Interviewer: How does a binder grip a helical surface whose greasy side chains are interspersed with small residues and flanked by positive charges?

Designer: That is the problem posed by this target, a four-helix bundle protein from the Bacteroidota/Chlorobiota group. All structures and outcomes here are computational predictions, not laboratory measurements.

Interviewer: The target sequence is MYGLTSQIKRAALSIPSNIAEGAGRQSRAEFIRFLYIALGSASELETQLELAYRLGFMEELHAFQIKMSYIKSMLSGLIKSLKS

The starting minibinder is SRRRRARALLDRLRRRIRSGGSSSVPSDDERAELRALLDDDDDDPDSFSDAFLRALLESFEAFEQSPRFTPDAFELFVDILDAFLDLMDQLDD

Predicted starting complex, target first:
Amino acid sequence: MYGLTSQIKRAALSIPSNIAEGAGRQSRAEFIRFLYIALGSASELETQLELAYRLGFMEELHAFQIKMSYIKSMLSGLIKSLKS
Amino acid sequence: SRRRRARALLDRLRRRIRSGGSSSVPSDDERAELRALLDDDDDDPDSFSDAFLRALLESFEAFEQSPRFTPDAFELFVDILDAFLDLMDQLDD
């Protein structure tokens, strides 16, 4: 539990941190790159939350899955918007 | 609290965007409120909640200053930040 909780918090923090880093860049290509990094962190967080649920550290996974799906969809939409 | 104030700010921004508000979102008052949240020195640097909130507010400020800003992209970004605040509530130590 100790190490997994730490990993969950780190992955969750990484998402907004990479968005902020990318948004500070002057290049559209670099912004998109950091958004892909943030998207990867969201997938990592998803996996860690599923593991926490299976190990009994969480009672409810469904609400988190909905939020993570929404976050990943929003990040993907932003990337698509910047590519057009 | 900073979390409650940040959520209130994001809720106001989302409502203004959805009501067909001006492309001047955020307003000058909203930018000042964001700055005040970022300048709060009461942060506990060892607190996950404080670190997470700071990262969210910094990403918000960086995005609103982006040369790639559009109203549609900004609304999407505000929805992302609100979803992360909800996630932080569930992960809070």
């Amino acid at each position: 539990m100790y190490g997994l909780t730490s990993q969950i918090k780190r992955a969750a923090l990484s998402i907004p941190s990479n968005i902020a880093e990318g948004a500070g860049r002057q290049s559209r290509a670099e912004f998109i790159r950091f958004l892909y990094i943030a998207l990867g962190s969201a997938s990592e967080l998803e996996t860690q939350l599923e593991l926490a649920y299976r190990l009994g550290f969480m009672e409810e996974l469904h609400a988190f899955q909905i939020k993570m799906s929404y976050i990943k969809s929003m990040l993907s939409g932003l990337i698509k918007s910047l590519k057009s | 609290s900073r979390r409650r104030r940040a959520r209130a700010l994001l809720d106001r921004l989302r409502r203004r965007i959805r009501s067909g508000g001006s492309s001047s979102v955020p307003s000058d008052d909203e930018r000042a409120e964001l700055r005040a949240l970022l300048d709060d020195d009461d942060d506990d640097p060892d607190s996950f909640s404080d670190a997470f909130l700071r990262a969210l507010l910094e990403s918000f400020e960086a995005f609103e200053q982006s040369p790639r800003f559009t109203p549609d992209a900004f609304e999407l970004f505000v929805d992302i930040l609100d979803a992360f605040l909800d996630l932080m509530d569930q992960l809070d130590d």

Its helices 3 and 4 face the target. What does Ala62→His/Phe84→Leu do?

Designer: It scores far above the start and becomes the template, the design that later substitutions build on. On helix 3, His62 hydrogen-bonds to the backbone of target Ala20, where alanine only packed, and reaches Ala23 and Gly24. On helix 4, Leu84 keeps target Ile15 and Ile71 and adds Pro16. Either substitution could be responsible.

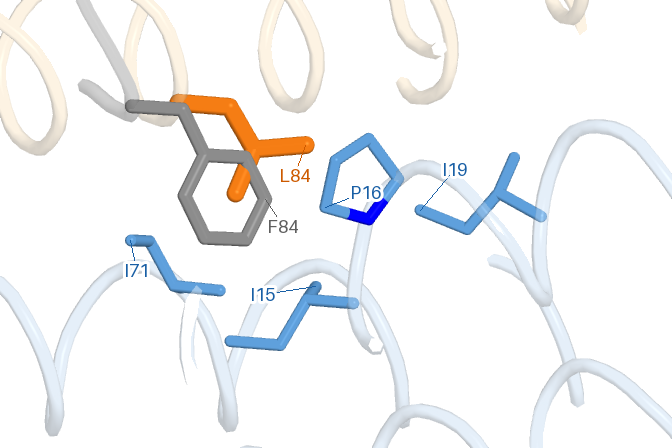
Phe84→Leu, with the old side chain gray, the new one orange, and target Ile15, Pro16, Ile19 and Ile71 blue. The close-ups each come from a single predicted structure, whose polar contacts are dashed; the text counts only contacts that most of the models share.

Interviewer: And Leu56→Phe/Leu84→Val?

Designer: That scores far below the template. Val84 trades leucine's three partners for target Ala12, Phe56 finds no stable contact, and the binder shifts. Valine may be too short here.

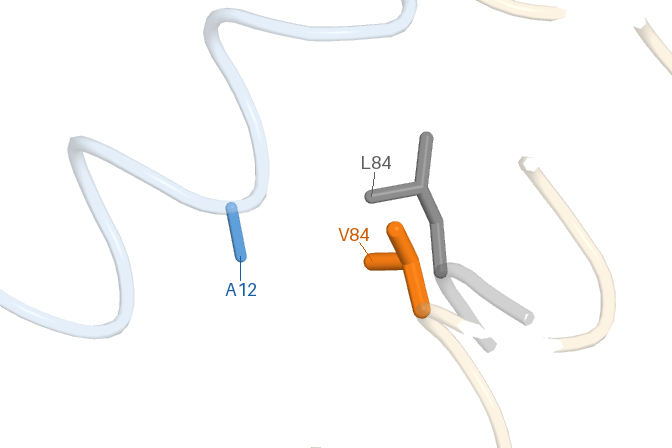
Leu84→Val near target Ala12, with the old binder overlaid on the new pose.

Interviewer: What about Phe48→Ala/Ala51→Val/Thr70→Ile/Leu87→Ala?

Designer: It scores below the template. Leu87 touched target Leu45, Phe64, Met68 and Ile71; alanine keeps only Phe64. Binder positions 48 and 51 also lose packing, which the loop's new Ile70 contact with target Phe31 apparently cannot offset.

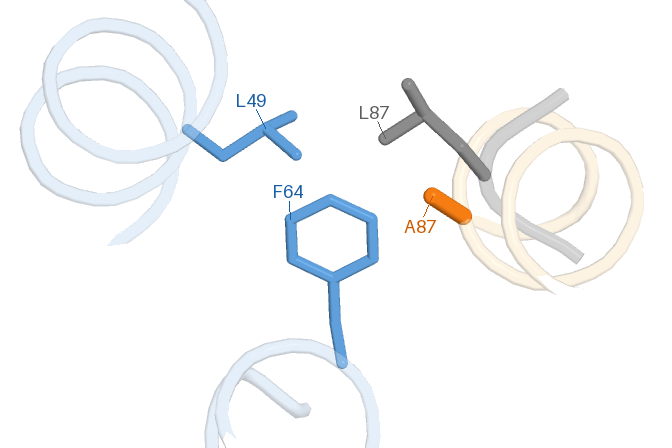
Leu87→Ala near target Leu49 and Phe64, with the old binder overlaid.

Interviewer: Phe48→Trp/Phe63→Leu/Phe77→Leu/Leu87→Thr?

Designer: This one scores far below the template. Four hydrophobic contact residues change together, and no reliable binding arrangement emerges, so the contacts cannot single out a cause.

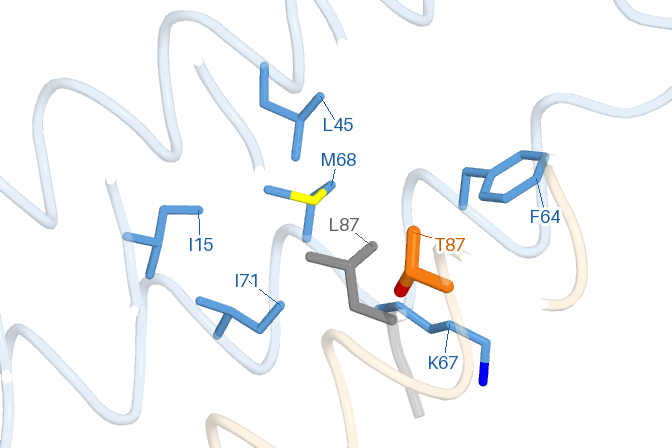
Leu87→Thr with target residues including Leu45, Phe64, Met68 and Ile71.

Interviewer: How does Phe52→Thr/His62→Arg fare?

Designer: Far below the template. The Phe52 ring covered target Ala12, Leu13 and Pro16, whereas threonine only grazes Leu13. Arg62 rests on target Ala20 without histidine's hydrogen bond, and the binder moves.

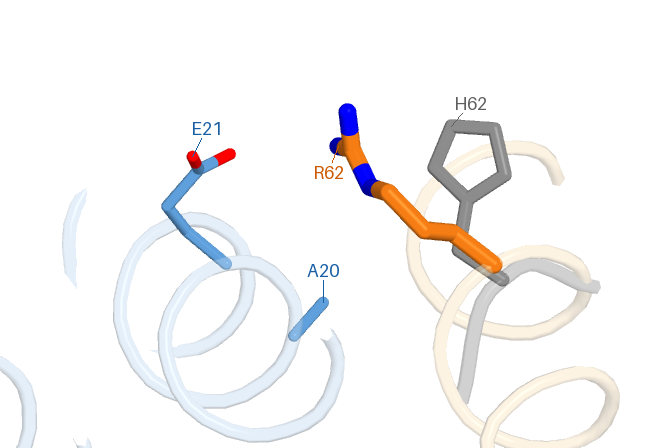
His62→Arg near target Ala20 and Glu21, with the old binder overlaid.

Interviewer: Suppose helix 3 takes Ala55→Ile/Glu58→Asn.

Designer: The design scores far below the template. Ile55 adds target Leu13 and Ser17 to Pro16, but binder Phe52 loses Ala12 and Pro16. Position 58 stays marginal. The branched isoleucine may disturb its neighbors' fit.

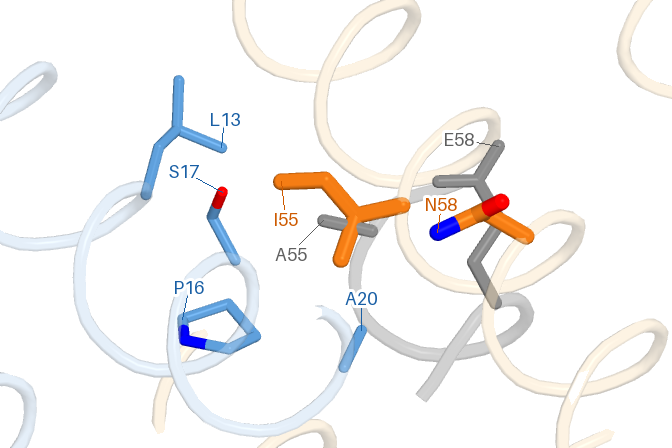
Ala55→Ile/Glu58→Asn with target Leu13, Pro16, Ser17 and Ala20.

Interviewer: And Phe52→Ser/Leu87→Phe?

Designer: It lands far below the template. Serine gives up nearly all the ring's packing, as threonine did. Phe87 gains target Leu49 but loses Met68 and Ile71.

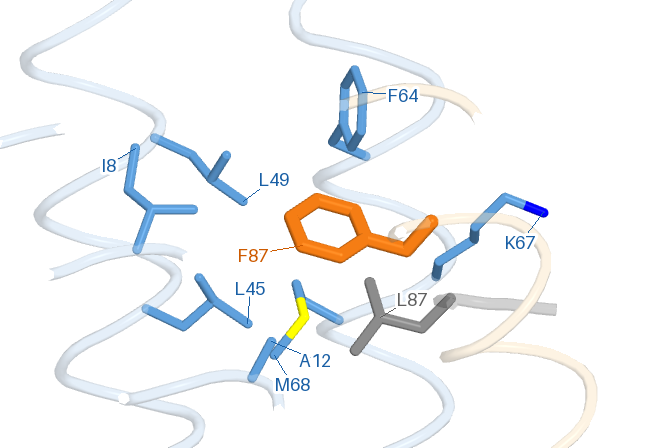
Leu87→Phe with target residues including Leu45, Leu49 and Phe64.

Interviewer: What comes of Phe63→Val/Asp79→His?

Designer: It scores about level with the template, which stays. Val63 loosens the contact with target Phe31, while His79 settles against target Met74. The effects may cancel, or both may be small.

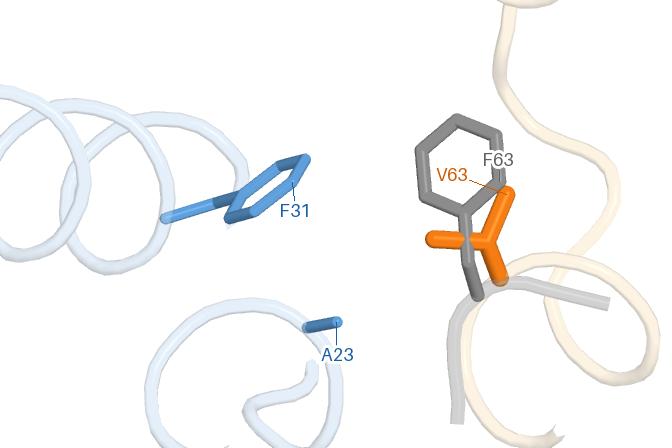
Phe63→Val with target Ala23 and Phe31.

Interviewer: Phe77→Leu/Leu87→Phe?

Designer: That pair scores below the template. Leu77 hardly reaches target Ile19, where phenylalanine packed. Phe87 gains target Leu49 and Lys67 but again loses Ile71, so a larger side chain need not fit better.

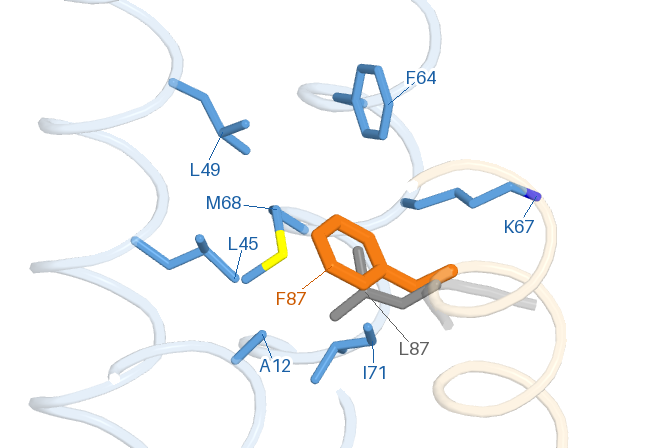
Leu87→Phe with target residues including Leu49, Phe64, Lys67 and Ile71.

Interviewer: What happens with Phe48→Asn/Ala83→Gly?

Designer: The result scores far below the template. Polar Asn48 surrenders the packing against target Lys9 and Ala12, and Gly83 that against Tyr70 and Ile71. The binder shifts, with its Phe52 and Ala55 leaving target Pro16.

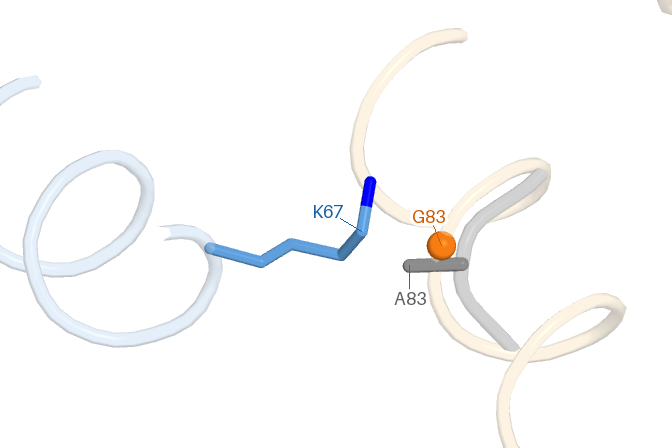
Ala83→Gly near target Lys67, with the old binder overlaid.

Interviewer: And Ala83→Met/Leu87→Ser, both on helix 4?

Designer: Together they score far below the template. Met83 adds target Met74, but Ser87 abandons most of leucine's hydrophobic cluster. A small hydroxyl side chain probably suits those greasy surroundings poorly.

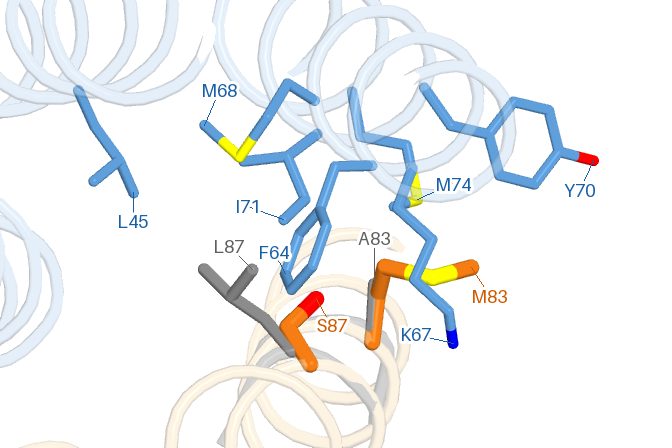
Ala83→Met/Leu87→Ser with target residues including Phe64, Tyr70, Ile71 and Met74.

Interviewer: Take Ser59→Asp/Phe63→Ala/Leu76→Val/Phe77→Lys.

Designer: It scores far below the template. Asp59 loses target Ile19, Ala63 loses Phe31, and Val76 trades Gly77 for Met74. Lys77 still touches target Ile19, but placing two charges near nonpolar surface is plausibly costly. The binder slides, breaking its His62 hydrogen bond.

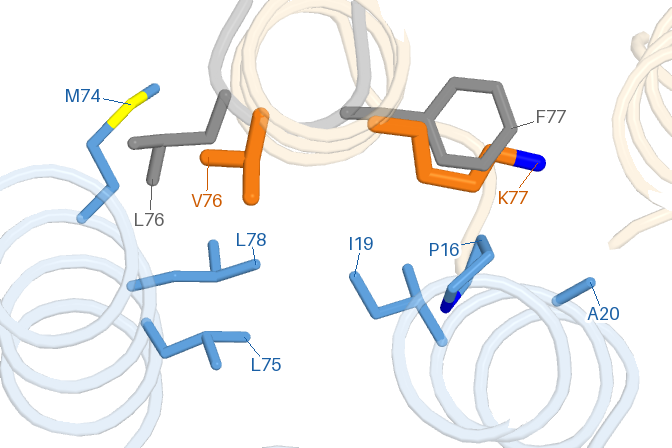
Leu76→Val/Phe77→Lys near target Ile19, Met74 and Leu78, with the old binder overlaid.

Interviewer: Where does Ala55→Ser/Phe63→His score?

Designer: Far below the template. Ser55 only brushes target Pro16, and His63 lets go of Phe31. Both add polarity where nonpolar groups packed, which may explain the drop.

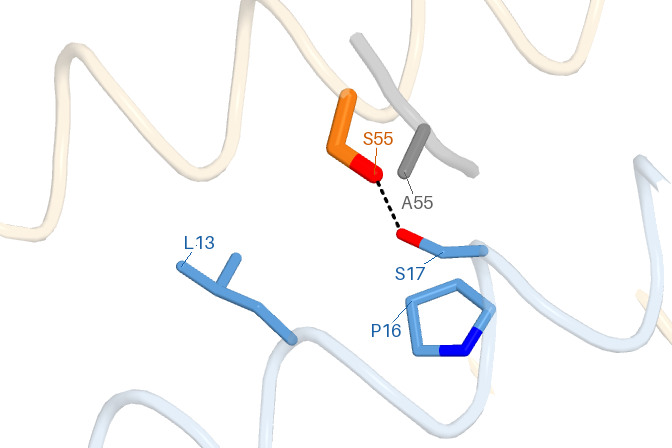
Ala55→Ser with target Leu13, Pro16 and Ser17.

Interviewer: Thr70→Val/Ala83→Asn/Gln90→Phe/Leu91→Tyr?

Designer: This design scores far below the template, although Asn83 gains a hydrogen bond to target Lys67. Phe90 loses glutamine's contact with target Phe64, Tyr91 retains leucine's, and Val70 remains peripheral. These contacts do not clearly explain so large a fall.

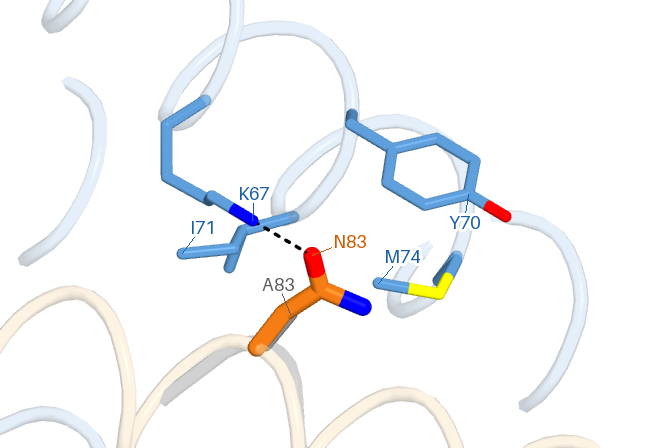
Ala83→Asn with target Lys67, Tyr70, Ile71 and Met74.

Interviewer: What about Arg68→Glu/Leu76→Tyr?

Designer: It scores above the template and replaces it. In the binder's loop, Arg68 sat near target Arg25 and Arg28, like charges; Glu68 forms a salt bridge and a backbone hydrogen bond with Arg28. Tyr76 keeps target Gly77 and Leu78 and spreads to Met74 and Ser81. Opposite charge and broader coverage may both help.

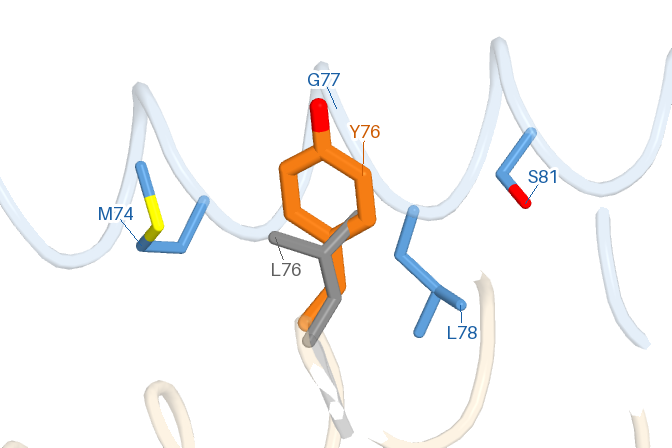
Leu76→Tyr with target Met74, Gly77, Leu78 and Ser81.

Interviewer: And Phe74→Ala/Asp79→Gly/Ala83→Gly/Gln90→Met?

Designer: That scores above the new template and is carried forward. Flexible, nonpolar Met90 adds target Ala63 and Lys67 to Phe64. Both glycines shed packing, and binder position 74 has no lasting contact either way. Binder Ser59 now hydrogen-bonds to the backbone of target Pro16 and Ala20, perhaps through closer approach, though those bonds also appear in lower-scoring designs. No single substitution can take the credit.

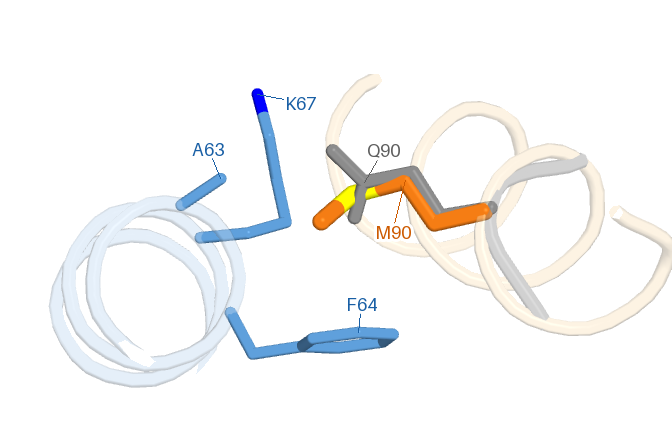
Gln90→Met with target Ala63, Phe64 and Lys67.

Interviewer: Which design is best overall?

Designer: That last one, which scores far above the start with a confidently predicted interface. It carries Ala62→His/Arg68→Glu/Phe74→Ala/Leu76→Tyr/Asp79→Gly/Ala83→Gly/Phe84→Leu/Gln90→Met.

Its sequence is SRRRRARALLDRLRRRIRSGGSSSVPSDDERAELRALLDDDDDDPDSFSDAFLRALLESFEHFEQSPEFTPDAAEYFVGILDGLLDLMDMLDD

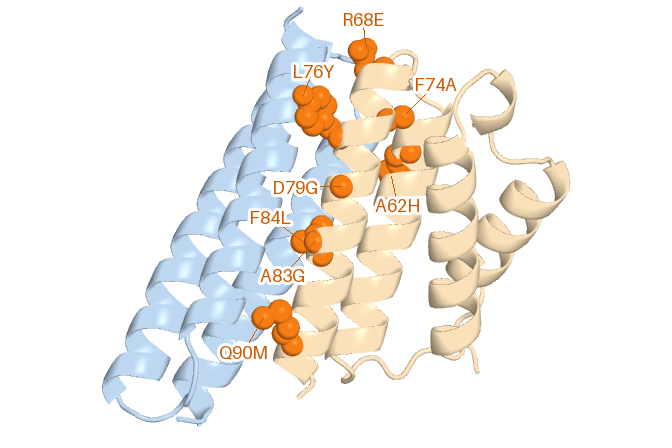
The final complex, with the target pale blue, the binder pale orange and side chains differing from the start as orange spheres.

Interviewer: So what does this target want from a binder?

Designer: On helix 3, the predictions favor phenylalanines at 48 and 52 along the target's Lys9-to-Pro16 stretch, alanine at 55, and Ser59 and His62 bonding to target backbone. On helix 4, they favor leucines at 84 and 87 in the hydrophobic center, tyrosine at 76 and methionine at 90, with Ile80 retained. At the edges, binder Glu68 and Asp86 pair with target Arg28 and Lys67.

They disfavor small or polar residues at binder positions 48, 52 and 87, and bulk or polarity at 55. Because substitutions come in groups, each preference is an inference from the pattern.